Scientist: The target is the pyocin activator protein PrtN from Alteromonadaceae.

Target sequence: MNSTTLSLLAQFGSAIIPFTDVVEKYIEVSYDTAIKQVKAGDIELNIFRLGNRQSSPYLVHVDDLSALLEKKRKNAMESLKECARELASARGKR

Starting binder: MSRKEREEARQVRRVLAFLEKIKRILLKLMLPGVEANNEFADEWEEVMISAIEALEEKGRISEENAEALKERAREIAEEAKERARRRAS

Predicted starting complex, target first:
Amino acid sequence: MNSTTLSLLAQFGSAIIPFTDVVEKYIEVSYDTAIKQVKAGDIELNIFRLGNRQSSPYLVHVDDLSALLEKKRKNAMESLKECARELASARGKR
Amino acid sequence: MSRKEREEARQVRRVLAFLEKIKRILLKLMLPGVEANNEFADEWEEVMISAIEALEEKGRISEENAEALKERAREIAEEAKERARRRAS
Repeated sequence: MNSTTLSLLAQFGSAIIPFTDVVEKYIEVSYDTAIKQVKAGDIELNIFRLGNRQSSPYLVHVDDLSALLEKKRKNAMESLKECARELASARGKR
Repeated sequence: MSRKEREEARQVRRVLAFLEKIKRILLKLMLPGVEANNEFADEWEEVMISAIEALEEKGRISEENAEALKERAREIAEEAKERARRRAS
């Protein structure tokens, strides 16, 4: 179990997290929009329901949330390294 | 001011503006209550310090200005780590 997953477990107190809580902390759109984006594949996150009713809340497994957040951090670090190389070139591109 | 001094001042401004942009991005990516945030912030710091040192090695900025810029990068990383700790408590 990686450090991000351990930290998320400590933060949420459960391996199964209400999607509303995930949206509040990590997704910058409304809850209904976030559901649509997940279903469209725009947000790479598995969401599921445990109940048989359409009113059952959407849930997220902590491992899937950890993977999403690690991907966002990895992409940001790759972007920083690219920008840093351009900065270090001192070629006046900016 | 000489042409070389004007060019150095431009480079310093460019690096400072970039450091402040990075600060905002870094703060958005810090996870509340995550101890791994320190390692993430340290990696951002190292990348920026390496870029500043490369500019100094190429003669684009003076040693004095390079040290000031590196100190700013260290301050940004430390601020990010402290904000993450406050949210964890």

All structures and binding effects discussed here come from computation, not measurement.

Scientist: What does p.Leu31Ala + p.Pro32Arg + p.Glu35Asp do to the starting binder?

Colleague: It ranks worse. In the starting binder's loop, Leu31 rests against target Thr4, Tyr26 and Leu69, and Pro32 against target Gln11, while Glu35 has no lasting contact. The variant cannot be placed reliably, so its contacts are unknown, and no single substitution can be blamed.

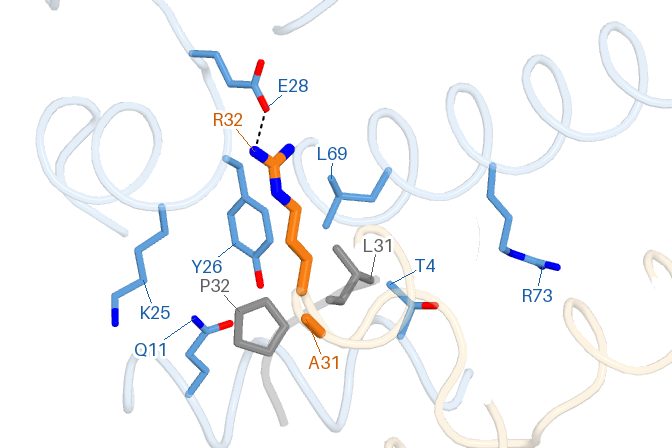
The p.Leu31Ala and p.Pro32Arg sites near target Thr4, Gln11, Tyr26 and Leu69, with old side chains gray, new ones orange and target residues blue. In every panel, a dashed line is a polar contact in that particular model; the text counts only contacts that most of the models share.

Scientist: And p.Pro32Met alone?

Colleague: Predicted binding is much weaker, again with no trustworthy binding arrangement. Proline's ring restricts the backbone, so binder Pro32 may shape the loop as well as touch target Gln11. A flexible methionine would lack that restraint.

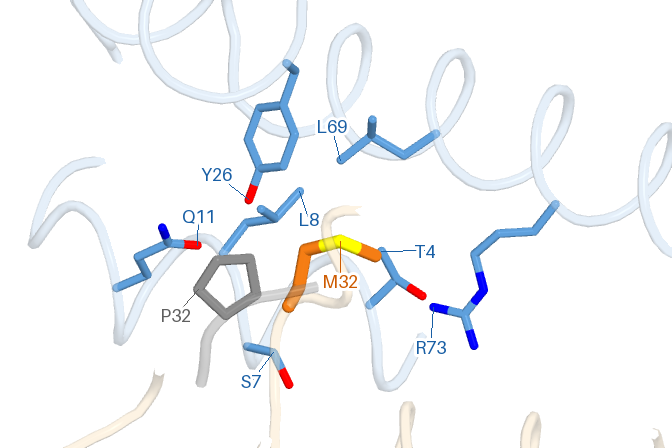
The p.Pro32Met variant overlaid on the earlier pose, near target Ser7, Leu8 and Gln11.

Scientist: How does p.Arg14Lys + p.Val34His + p.Met48Phe fare?

Colleague: Computed binding goes down. Binder His34 trades valine's contact with target Ser7 for Ser3 and Thr4, hydrogen bonding to the latter, and binder Phe48 settles on target Leu80, which methionine only grazed. But binder Lys14 loses arginine's packing and backbone hydrogen bond at target Leu87, and binder Leu55 leaves target Ala88. Those losses may outweigh the gains, though the substitutions cannot be separated.

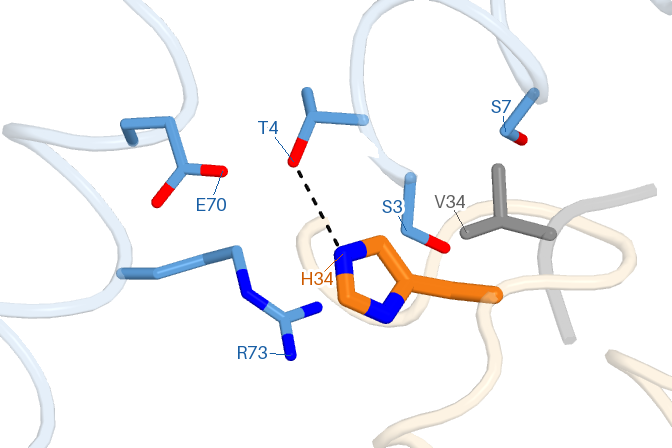
The p.Val34His site beside target Ser3, Thr4 and Ser7.

Scientist: What about p.Asn37Tyr, in the second helix?

Colleague: It ranks about the same. Asparagine only brushes target Arg73, and tyrosine finds no stable partner. The binder's loop rearranges, with Met30 and Pro32 taking over target Tyr26 and Leu69 from Leu31, for no net benefit. The starting binder remains the current lead.

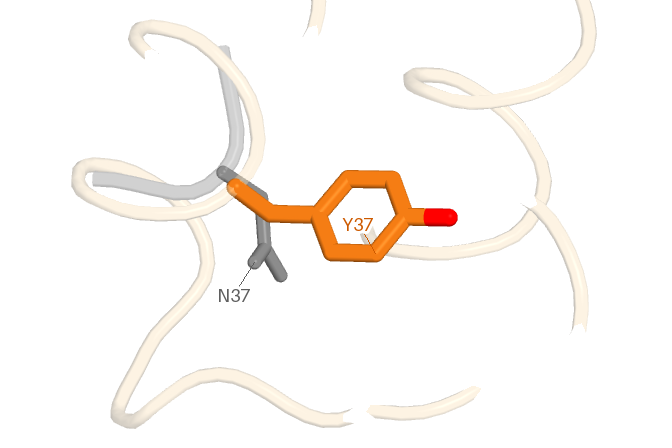
The p.Asn37Tyr site, with the old binder overlaid on the new pose and no target residue close enough to draw.

Scientist: What happens with p.Trp44Ile, further along that helix?

Colleague: Predicted affinity is essentially unchanged. Tryptophan covers target Ala76, Met77 and Leu80, and isoleucine keeps the latter two. Binder Phe18 and Val47 also come off target Leu80. A smaller hydrophobic side chain apparently suffices here, but it is not adopted.

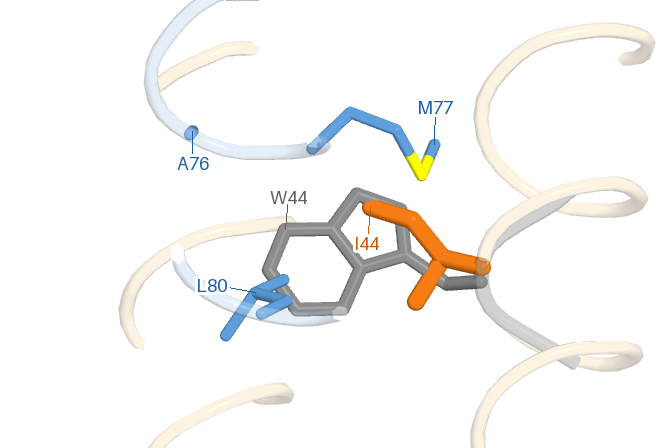
The p.Trp44Ile site facing target Ala76, Met77 and Leu80.

Scientist: Back in the loop, what does p.Met30Lys do?

Colleague: It is expected to enhance affinity greatly, and it becomes the current lead. Methionine has no consistent contact, whereas lysine lies against target Tyr26 and forms a salt bridge with target Glu28, replacing the one from binder Lys28. Its hydrocarbon stem suits an aromatic neighbor and its positive tip an acidic one, which plausibly explains the gain. Binder Pro32 also picks up target Ser7, Leu8 and Leu69, as binder Leu31 releases target Tyr26 and Leu69.

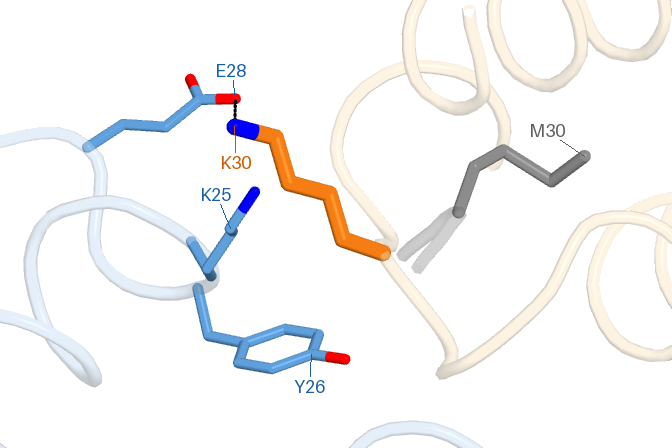
The p.Met30Lys site by target Lys25, Tyr26 and Glu28, with the old binder overlaid on the new pose.

Scientist: With Lys30 in the binder, how does p.Phe40His compare?

Colleague: Computed binding holds roughly level, so the current lead stays. Phenylalanine in the second helix sits on target Arg73, Ala76 and Met77, while the more polar histidine just skims Arg73. New contacts from binder Phe18 to target Ala84 and binder Lys21 to target Cys83 may compensate.

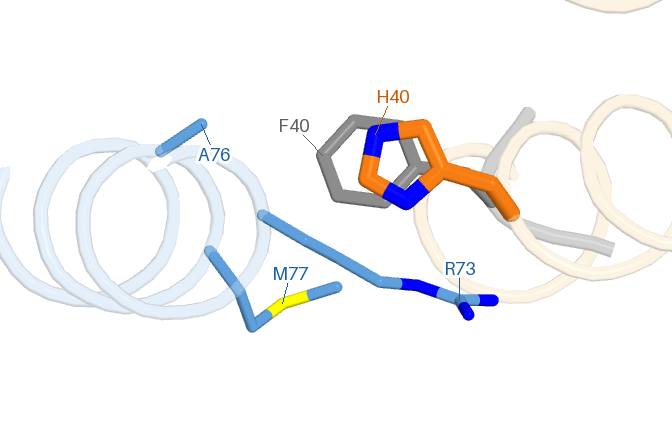
The p.Phe40His site opposite target Arg73, Ala76 and Met77.

Scientist: And p.Leu29Tyr, in the loop?

Colleague: That ranks far worse. Leucine leans on target Lys72, while tyrosine hydrogen bonds to that residue's backbone and contacts target Ala76. These contacts do not explain the drop, though the bulky ring may be hard for the loop to accommodate.

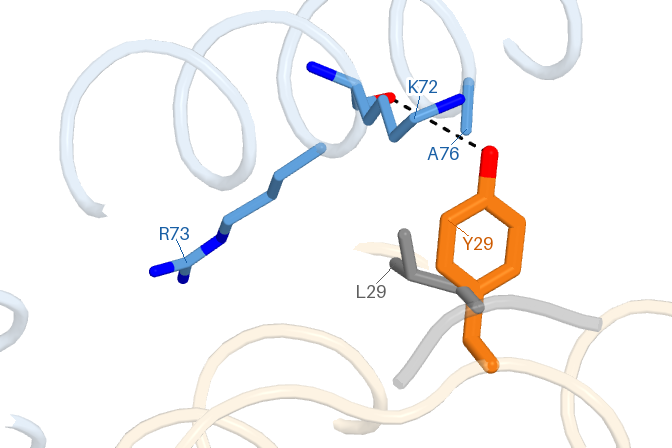
The p.Leu29Tyr site near target Lys72, Arg73 and Ala76.

Scientist: What comes of p.Ala51Gly?

Colleague: It is expected to reduce affinity. Alanine's methyl group meets target Ala84, while glycine hardly reaches Ala84 or Ala88. Glycine also tends to destabilize helices, so both the fit and the binder's second helix may suffer.

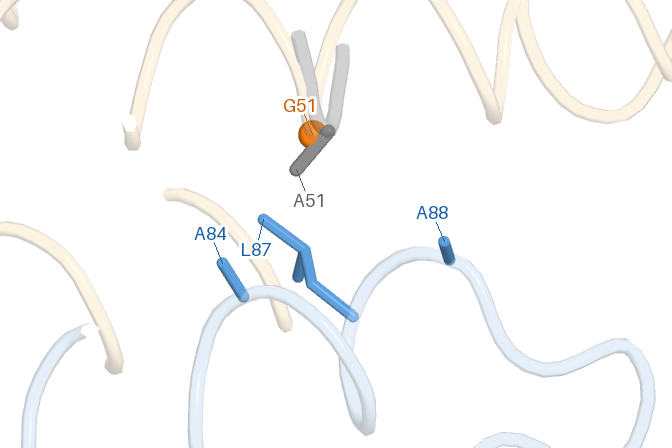
The p.Ala51Gly site across from target Ala84, Leu87 and Ala88.

Scientist: How about p.Trp44Val?

Colleague: Predicted binding is stronger, and this becomes the current lead. Valine keeps tryptophan's contact with target Leu80. The binder's first helix gains contacts, with Phe18 on target Ala84, Lys21 on target Cys83 and Arg14 hydrogen bonding to the backbone of target Glu86, although binder Glu43 loses its salt bridge to target Lys81. Less bulk may let the helices seat better. Isoleucine was neutral, but that trial lacked binder Lys30, so the two are not directly comparable.

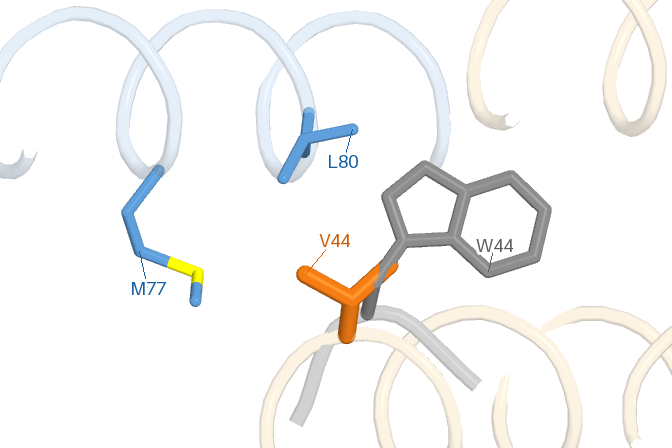
The p.Trp44Val site next to target Met77 and Leu80.

Scientist: On that design, what does p.Lys21Leu + p.Pro32Ser + p.Glu39Gln give?

Colleague: Computed binding goes down. Binder Leu21 loses lysine's contact with target Cys83. Binder Ser32 retains target Thr4 and Leu8 and makes a backbone hydrogen bond to Ser7, but gives up Leu69. Binder residue 39 has no regular partner either way. Losing proline's rigidity is a plausible cause, but it is not isolated.

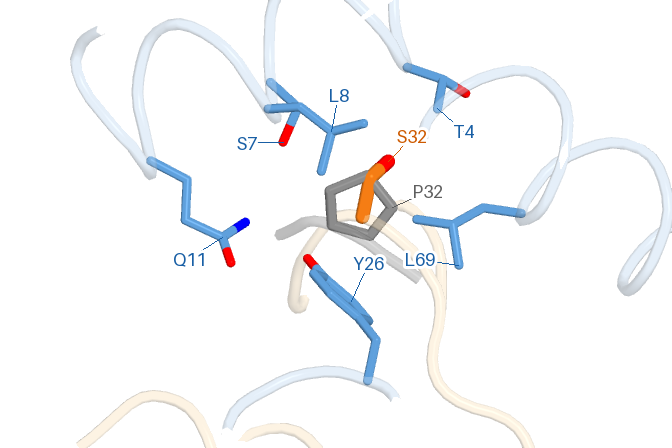
The p.Pro32Ser site among target Thr4, Ser7, Leu8 and Leu69.

Scientist: What is the effect of p.Leu31Gln?

Colleague: The ranking scarcely moves, and the current lead stands. This loop leucine now rests on target Arg73, and glutamine makes only glancing contact with Arg73 and Tyr26. With binder Lys30 and Pro32 covering its original partners, the position seems to tolerate a polar side chain.

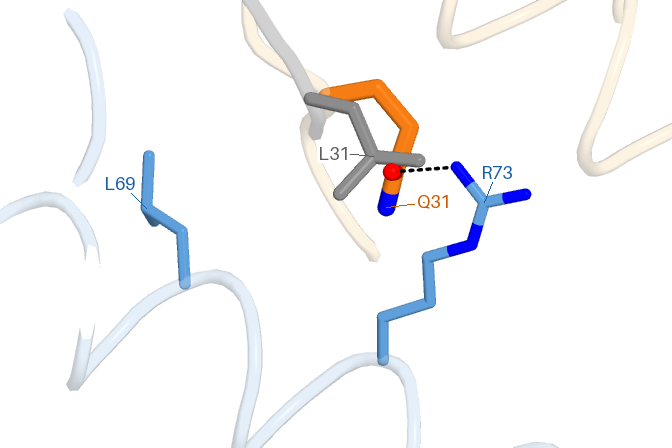
The p.Leu31Gln site near target Leu69 and Arg73.

Scientist: And p.Leu55Gly, late in the second helix?

Colleague: Predicted binding is about equal, so it is not kept. Leucine touches target Leu87 and glycine makes no lasting contact, which suggests this piece of hydrophobic packing contributes little.

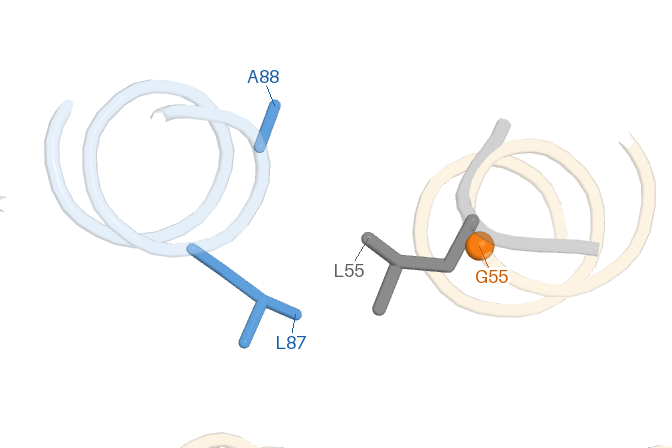
The p.Leu55Gly site beside target Leu87 and Ala88.

Scientist: What does p.Leu29Asp do?

Colleague: It is expected to reduce affinity sharply. Leucine lies against target Lys72 and Arg73, but aspartate holds neither, despite their positive charges. Binder Ile25 also leaves target Ala76. Lysine and arginine have long hydrocarbon stems, and this site seems to favor nonpolar packing over an opposite charge.

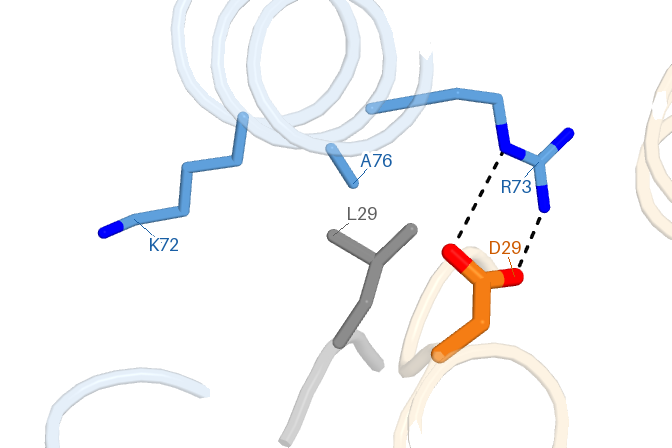
The p.Leu29Asp site by target Lys72, Arg73 and Ala76.

Scientist: How does p.Leu29Ser + p.Val47His + p.Ala51Leu rank?

Colleague: Far worse. Binder His47 engages target Met77, Leu80 and Lys81, and binder Leu51 engages target Ala84, Leu87 and Ala88, where the smaller originals made only light contact. Yet binder Ser29 loses target Lys72 and Arg73, and binder Arg14 loses its hydrogen bonds to the target backbone. The serine result echoes aspartate, but crowding by the larger side chains could also contribute.

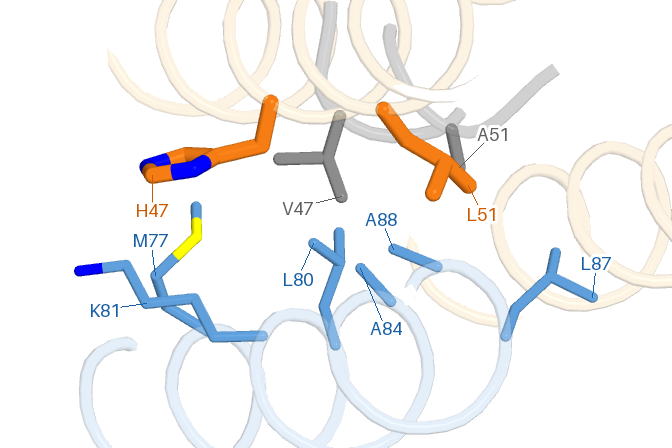
The p.Val47His and p.Ala51Leu sites along target Met77, Leu80, Lys81, Ala84 and Leu87.

Scientist: And p.Ile22Gly + p.Leu29Val + p.Leu55Glu?

Colleague: Computed binding goes up, making this the current lead. Binder Gly22 largely gives up isoleucine's contact with target Leu80, but binder Phe18 and Val47 now pack there, and binder Lys21 hydrogen bonds to target Ser79. Binder Val29 keeps target Arg73 while releasing Lys72, and binder Glu55 still touches target Leu87. Removing bulk may allow a closer fit around target Leu80, but the credit belongs to the whole set.

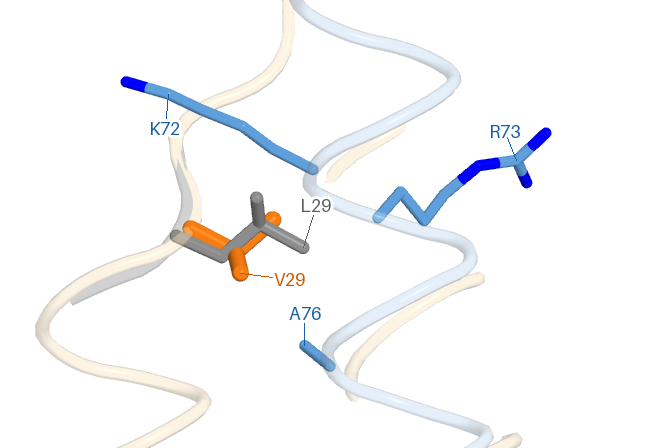
The p.Leu29Val site near target Lys72, Arg73 and Ala76.

Scientist: From there, what about p.Lys21Thr, in the first helix?

Colleague: Predicted affinity stays much the same, and lysine is retained. The shorter threonine loses the hydrogen bond to target Ser79 and only skims Leu80 and Cys83, which lysine packs against. Those interactions appear dispensable.

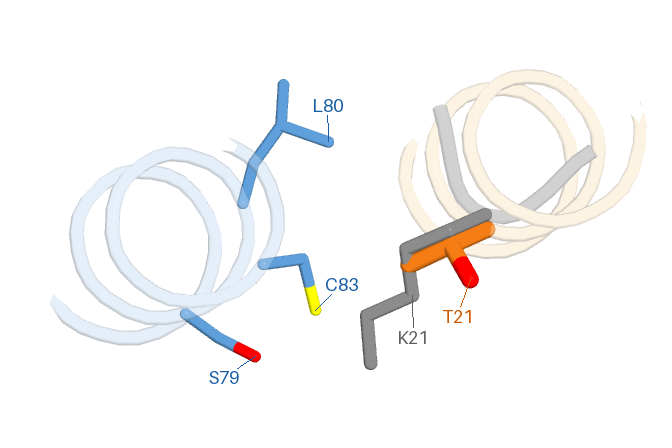
The p.Lys21Thr site facing target Ser79, Leu80 and Cys83.

Scientist: What happens with p.Pro32His + p.Phe40Tyr + p.Val44Thr?

Colleague: Predicted binding is far weaker. Binder His32 hydrogen bonds to target Ser7 and Gln11 but drops proline's contacts with Thr4 and Leu8. Binder Tyr40 keeps target Arg73 and Met77 and adds hydrogen bonds to their backbone, while binder Thr44 loosens valine's hold on target Leu80. The new polar bonds apparently cannot replace loop rigidity and nonpolar packing, though each substitution's share is unknown.

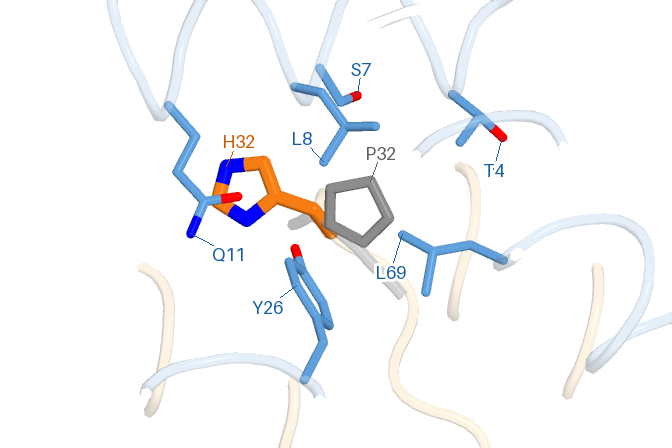
The p.Pro32His site near target Thr4, Ser7, Leu8 and Gln11.

Scientist: And p.Arg14Ala?

Colleague: It ranks about level with the current lead and is not adopted. Arginine in the first helix lies against target Leu87, which alanine hardly reaches. Its hydrogen bonds to the target backbone are already absent in the current lead, so there may be little to lose.

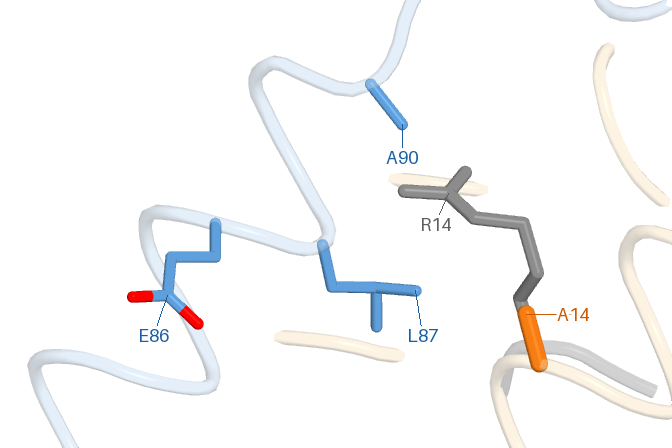
The p.Arg14Ala site beside target Glu86, Leu87 and Ala90.

Scientist: Which design is best overall?

Colleague: The one carrying p.Ile22Gly + p.Leu29Val + p.Met30Lys + p.Trp44Val + p.Leu55Glu. It ranks far better than the starting binder, and its interface is predicted with confidence.

Final binder: MSRKEREEARQVRRVLAFLEKGKRILLKVKLPGVEANNEFADEVEEVMISAIEAEEEKGRISEENAEALKERAREIAEEAKERARRRAS

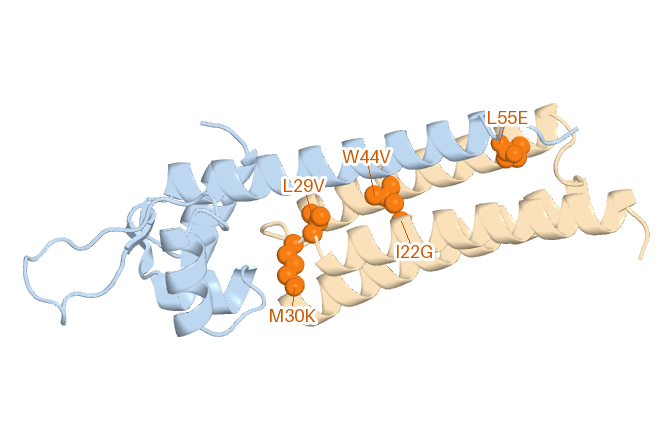
The whole final complex, with the target pale blue, the binder pale orange and side chains that differ from the start as orange spheres.

Scientist: So what does this target want from a binder?

Colleague: The predictions favor a loop with lysine at 30, against target Tyr26 and Glu28, and proline at 32, against target Thr4, Ser7 and Leu8. Binder position 29 suits leucine or valine, packed on target Arg73.

They also favor nonpolar cover along the target helix bearing Met77, Leu80, Ala84 and Leu87. Binder Val15, Phe18, Ile25, Phe40 and Val47 supply it, along with valine in preference to tryptophan at 44, although Val15, Phe18 and Ile25 are never varied. Binder positions 14, 21, 31, 37, 40 and 55 each tolerate the single substitution tried there.

The predictions argue against replacing binder Pro32, putting tyrosine, aspartate or probably serine at 29, and using glycine at 51. Extra hydrogen bonds or bulk are no assurance of stronger predicted binding, especially when they cost the loop its nonpolar packing.